Minibinder variants against a bacterial nucleotidyl transferase domain-containing protein

Target, a nucleotidyl transferase domain-containing protein: MKAVILVAGKGTRMAKHYEGPKHLLPVNGKPLIEHFLDELPAEIDGLIFVVGGPHEQTIRDHFKDNYKGRPVEYTVQKEQLGLAHAFWSAEGMTEGRWLGAIGDDLISKKAMHALLAEDTAVLAHRSDHPENFGVLVADDDGNLVRSVEKPQEFISDLVWTGHMVMDQDFFQARVEPSARGEYETPDVWTKLSQEYGKKIKIVESDFWLPINDKDQLEAAEQALQERGQ

Starting binder: SERAEARRQLEGQLRQLRRLDGIEPGARARVVKALYQLRKMIADPGTSYADILAQIREVARLLPEAARALRRRLAQ

Backbone model:
């Protein structure tokens, strides 16, 4: 199974003296993305990096064609047209099911195993700040009904962590751009559910730490030490 | 200022919620909803301090209920 990882991201406001892509930001002396990659189950036997941002060459120079025995391939998102558009750039590079990830947050191997055990699923976590994330709504069977980006009213505390397992139908389920002009992953999920008959399971993660500021970086470093990661 | 004090109370209540690891999801959601509303009220210059204090008390009411629910689950 291949992992498709979005690494075309911008810089960040986390480190005053850091120059480089967020994914290579040192966390306890180890690049942020490597904390994620090292938690991937052995079932993931290859990595596909979606590049195309200002740090593309830095990412290519860091990983080259192999990471700890996993072959590394690259595809280019030529325009910044949203996460679904980025994932679509990997069409033809995967077979069967694949892991989609943003790769700039901390997650556990346990959560990755639970996610990959499902046919079609998204990884979620209970947040005390759901207003900052894409909020997920589940049915009684734990399947995704809809999602809402940064809701203005409280809907639920269950937020998408940026990880999913999908099949080849994701590359065929093309949607119109949103009002902001981007191709939105939640719109693809809706089409997969309504037109392709997919049951998109919500899998709850035991551990997820987004890193979007200095306080979150410090908390993440402490949490990793406590977990022995 | 009154808003600064309210923000300190909000931060303290968030810390109390984080200590309730393993809390039943419905109970957690009720506390998070009340905290969400408190955050919006503090950010809105049109919300009176009296209303903000009432919301702080509502969160303070919900946190002990969530802690009792957690202790009951752990006792089973």

All structures and binding effects here are computed predictions, not measurements.

1. R18Q+A29F, made on the starting design, the first incumbent. Binder R18, on helix 1, forms a salt bridge with target D128, while A29, on helix 2, grazes target F154 and D157. The edits loosen the binder's predicted grip. The variant has no reliable bound pose, so its contacts cannot be read. Lost charge at 18 or added bulk at 29 could be responsible. Neither edit is kept.

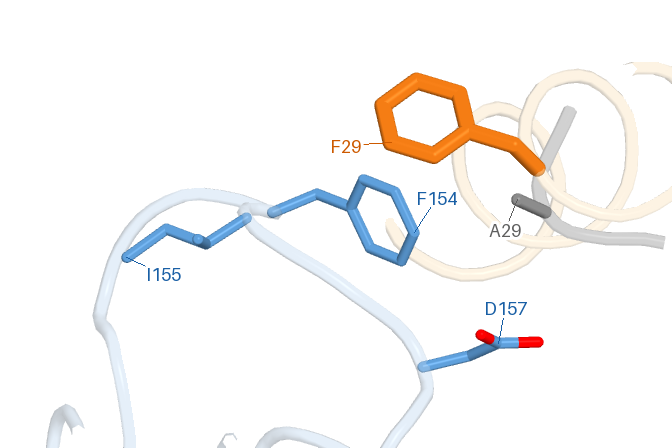
A29F near target F154, I155 and D157, with the old side chain in gray, the new one in orange and target residues in blue. Each close-up shows one of several predicted models, with close polar atoms joined by dashes; the text follows the consensus of the predictions, so the two can differ.

2. R28K+R39Q, both on helix 2. Binder R28 lies against target R126, hydrogen-bonds to the S127 backbone and pairs with the charge of D157. Binder R39 rests on target H129 and E131, with a hydrogen bond to the first and a salt bridge to the second. Predicted affinity flag: DOWN. No dependable docking emerges. Both edits remove a guanidinium group, which may disrupt these polar contacts, but their effects cannot be separated here. The incumbent stays.

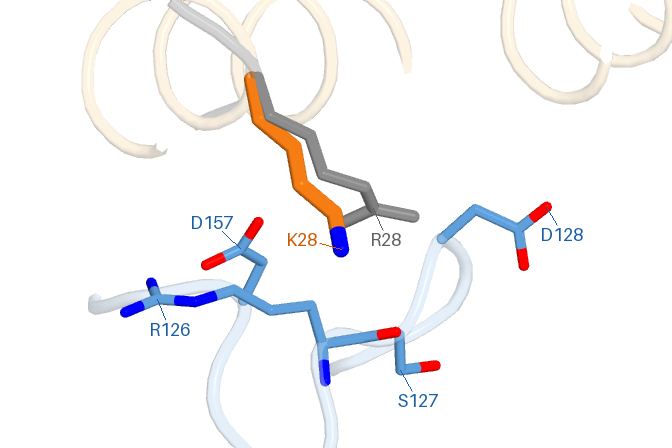
R28K, overlaid on the earlier design's pose, with target R126, S127, D128 and D157.

3. A29Y. The binder's small alanine only brushes target F154 and D157. The complex bearing A29Y is predicted to be looser than the incumbent's. Its geometry is uncertain, and the edit is dropped. There may be too little room for a ring at 29, which would also fit variant 1.

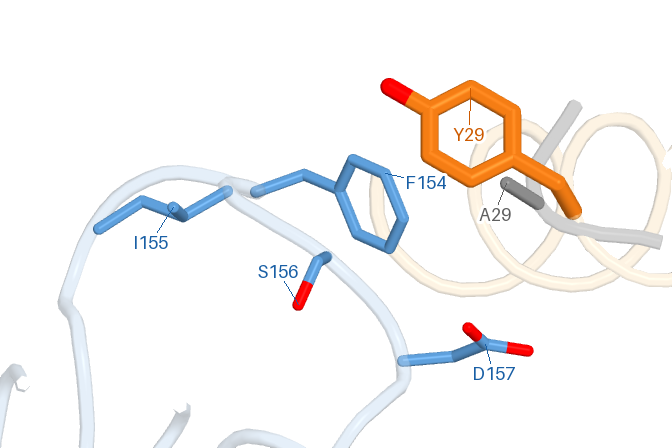
A29Y beside target F154, I155, S156 and D157.

4. Y36F. Binder Y36, on helix 2, sits against target P130, E131, Q152, E153 and F154, and hydrogen-bonds to the backbone of P151, Q152 and E153. With Y36F included, the binder is expected to outbind the incumbent by a wide margin. The phenyl ring keeps the same packing partners without those hydrogen bonds, and binder L14 gains contact with target H129. Burying a hydroxyl means stripping away its water, and the tyrosine's bonds may not have repaid that cost. This variant becomes the incumbent.

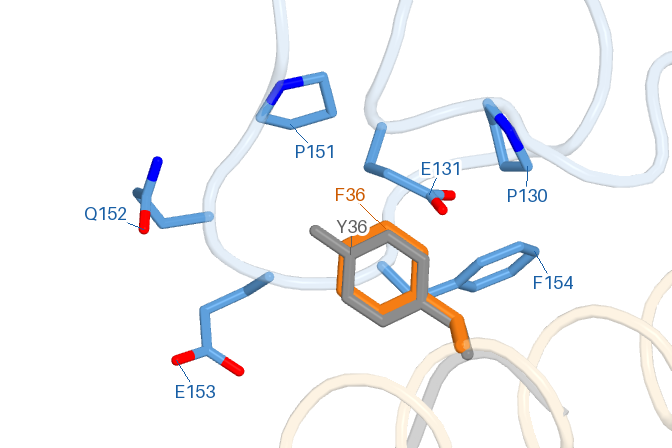
Y36F among target P130, E131 and P151 through F154.

5. R18N. Binder R18 reaches from helix 1 to form its salt bridge with target D128. Versus the incumbent, R18N is predicted to bind far worse. The variant cannot be placed on the target with confidence and is set aside. Asparagine is shorter and neutral, so losing the attraction to D128 is a plausible cause, consistent with the glutamine in variant 1.

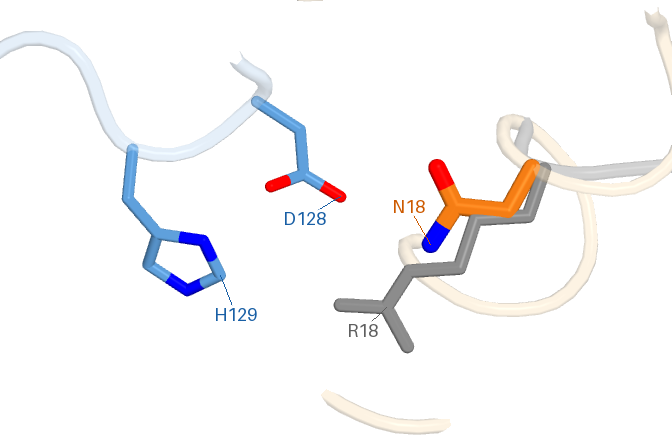
R18N, overlaid on the earlier design's pose, with target D128 and H129.

6. P25Y+A29H, both on helix 2. In the incumbent, binder P25 makes only glancing contact with target R126, as A29 does with target F154 and D157. Altered this way, the binder has a much looser modelled grip. No trustworthy pose results, and both edits are discarded. Another ring at 29 fits the crowding explanation, but replacing proline near the start of the helix could also matter.

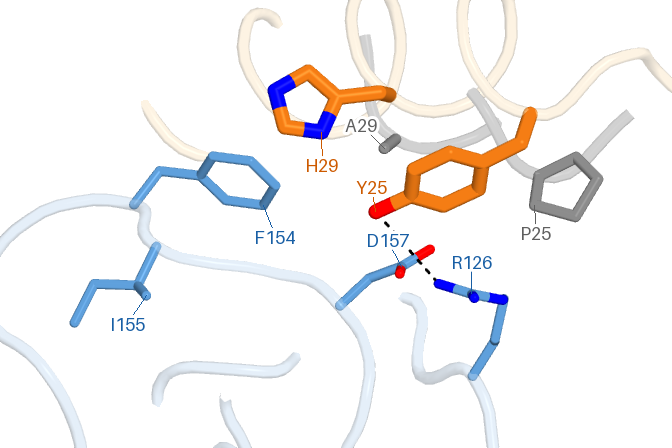
P25Y+A29H with target R126, F154, I155 and D157.

7. L14F. Binder L14, on helix 1, nestles against target D128 and H129. Predicted affinity flag: DOWN, sharply. The bound arrangement is unresolved. Phenylalanine is still hydrophobic, so the trouble is probably shape, with a broad, rigid ring fitting poorly where branched leucine sits. L14 is retained.

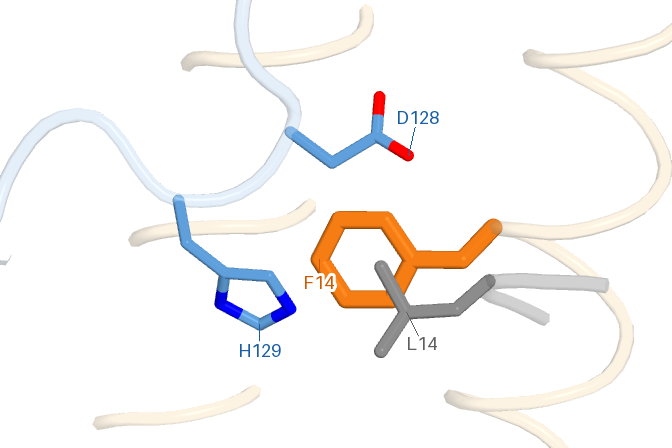
L14F next to target D128 and H129.

8. V31I+R39K, both on helix 2. Binder V31 has no lasting contact with the target. Binder R39 leans on target H129 and E131, hydrogen-bonding to the histidine and forming a salt bridge with the glutamate. The complex bearing V31I+R39K is predicted to be tighter than the incumbent's. K39 keeps both polar links and the packing against E131, no longer packs against H129, and adds a hydrogen bond to the target D128 backbone. I31 still makes no steady target contact. Lysine may fit this polar patch better, while isoleucine may help the binder's own packing, so neither edit can take the credit alone. Both join Y36F in the new incumbent.

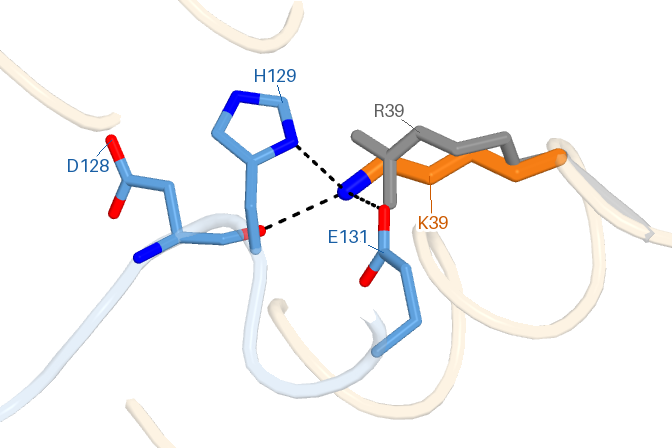
R39K with target D128, H129 and E131.

9. V32Y. Binder V32, on helix 2, is tucked against target P130, F154 and D157. As long as V32Y is included, the binder is expected to fall far short of the incumbent. It finds no convincing position on the target. Valine appears to fill a tight space, where tyrosine could hold the two surfaces apart. The edit is not kept.

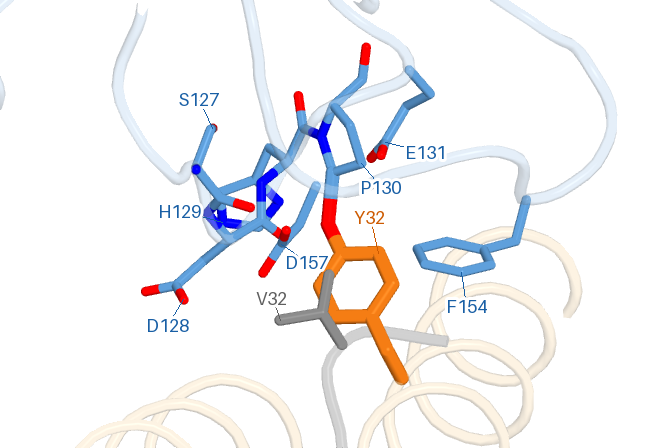
V32Y amid target S127 through E131, F154 and D157.

10. L14F+R28V. In the current incumbent, binder L14 touches target H129. Binder R28 lies along target R126, hydrogen-bonds to the S127 backbone and now forms salt bridges with both D128 and D157. Versus the incumbent, this pair is computed to bind far worse. There is no reliable pose to inspect. Valine lacks arginine's reach and charge, but L14F was already very costly alone, so the share due to R28V is unknown. The incumbent stands.

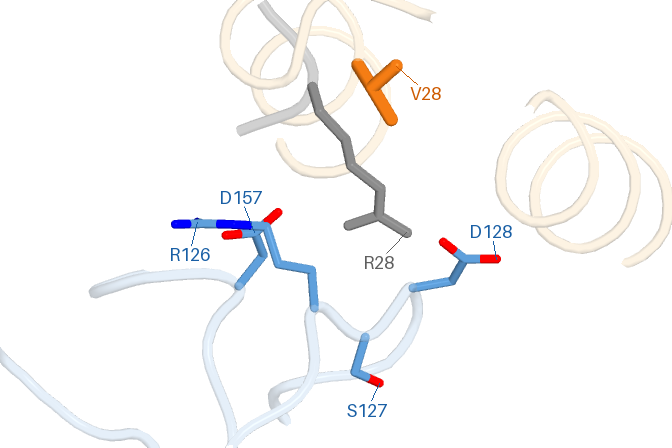
R28V, overlaid on the earlier design's pose, with target R126, S127, D128 and D157.

11. K40R. Binder K40, on helix 2, hydrogen-bonds to the backbone of target Q152 and forms a salt bridge with E153. The edit greatly loosens the binder's predicted grip. Yet R40 keeps both interactions and adds packing against Q152, so the contacts do not explain the loss. Lysine stays.

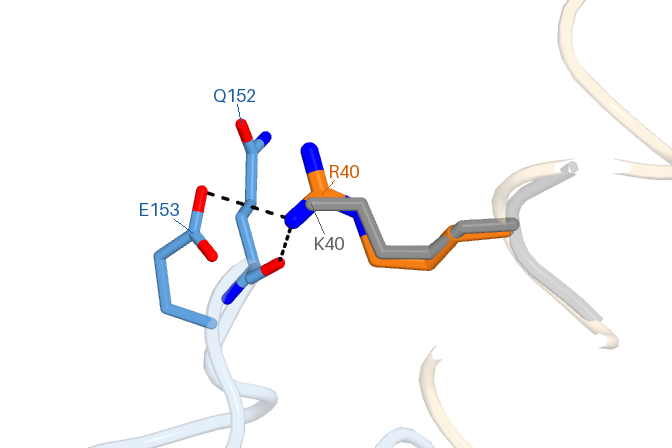
K40R beside target Q152 and E153.

12. R28I. Binder R28 links the target's acidic D128 and D157 while also engaging R126 and the S127 backbone. Predicted affinity flag: DOWN, by a large margin. The variant's placement is uncertain, and it is dropped. Isoleucine's side chain can form neither salt bridges nor hydrogen bonds, which probably leaves this polar patch without a suitable partner.

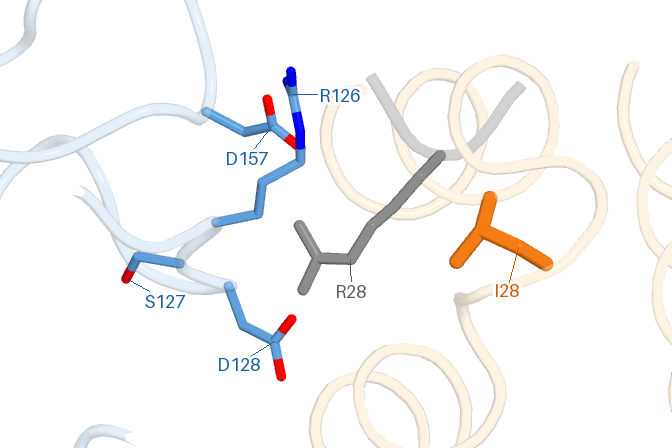
R28I, overlaid on the earlier design's pose, with target R126, S127, D128 and D157.

13. K40L. The amino group of binder K40 engages target E153 and the Q152 backbone. The modelled complex with K40L is likely looser than with the incumbent. L40 merely skims Q152, and both polar links are gone. Their loss may account for this result, although charge cannot be the whole story at 40, since arginine kept it and suffered a larger drop. The incumbent is unchanged.

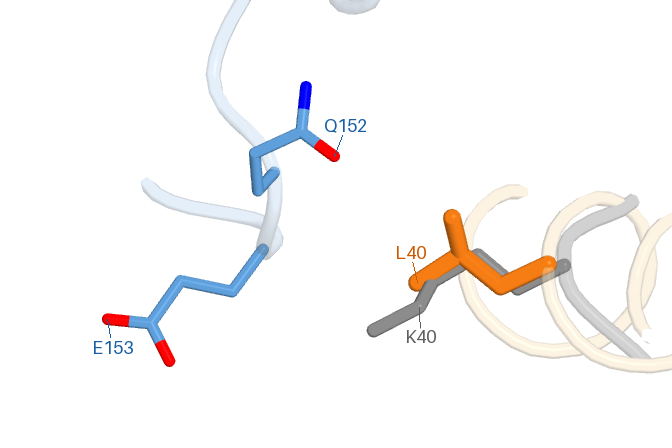
K40L beside target Q152 and E153.

14. F36W. Binder F36 is cradled by target P130, E131, Q152, E153 and F154. With F36W included, the binder is expected to underperform the incumbent. W36 trades contact with target Q152 for P151. Nearby, binder K39 stops packing against target E131, and binder K40 loses its hydrogen bond to the target Q152 backbone. The larger ring seems to unsettle its neighbours. Taken with the tyrosine result, this suggests a site suited to a plain phenyl ring, and F36 is retained.

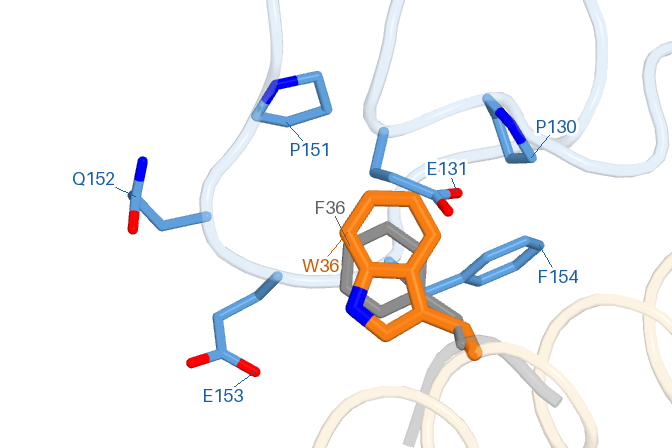
F36W among target P130, E131 and P151 through F154.

15. R28K, this time alone. Binder R28 contacts target R126, the S127 backbone, D128 and D157. Versus the incumbent, R28K is predicted to bind far worse. No well-defined pose is found, and the edit is rejected. Positive charge alone appears insufficient. Arginine's flat guanidinium group can probably span several partners in a way that neither lysine nor the hydrophobic replacements can.

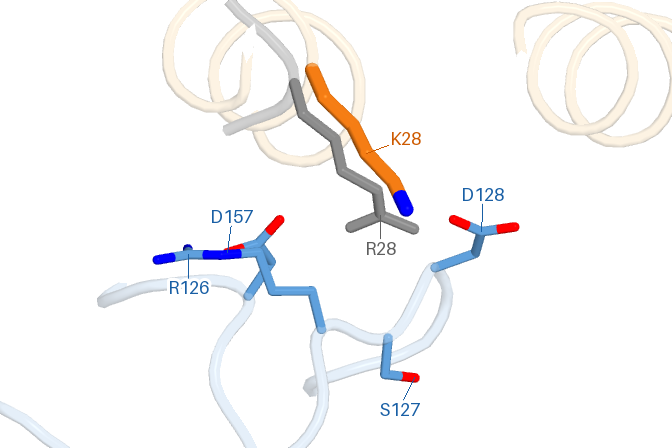
R28K with target R126, S127, D128 and D157.

The best design overall is variant 8, carrying V31I+Y36F+R39K. It has a confidently modelled interface and is predicted to bind far better than the start.

Final binder: SERAEARRQLEGQLRQLRRLDGIEPGARARIVKALFQLKKMIADPGTSYADILAQIREVARLLPEAARALRRRLAQ

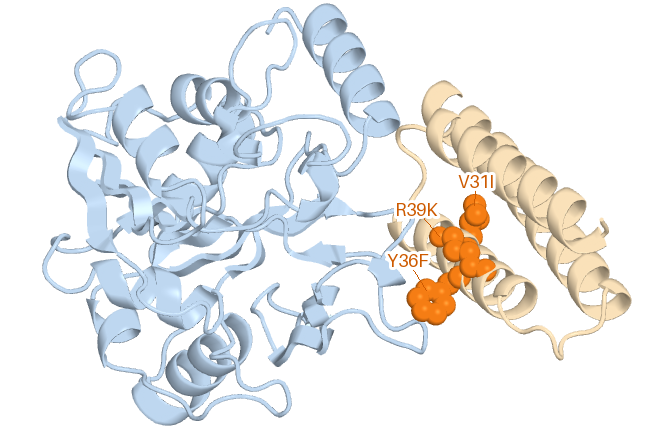
The whole final complex, with the target in pale blue, the binder in pale orange and the side chains changed by V31I+Y36F+R39K as orange spheres.

The predictions favor a binder that lays helix 2 across target R126 to E131 and Q152 to D157, with a compact hydrophobic centre. That means phenylalanine at binder position 36, against target P130, E131 and Q152 to F154, and a small side chain such as valine at 32. Binder K33 adds packing against target F154, and binder L14 against target H129.

Around this centre they favor particular positive side chains. Arginine at binder position 28 serves target D128 and D157, and lysine at 40 serves target Q152 and E153. Lysine at 39 serves target D128, H129 and E131, though its benefit is seen only together with binder I31. Binder R18 is also worth keeping: its salt bridge is absent from the final interface, but replacing it earlier was costly.

The predictions disfavor rings at binder positions 14, 29 and 32, tyrosine or tryptophan at 36, and hydrophobic replacements at 28 or 40. They also warn against treating arginine and lysine as interchangeable, since that swap at either 28 or 40 sharply weakens predicted binding.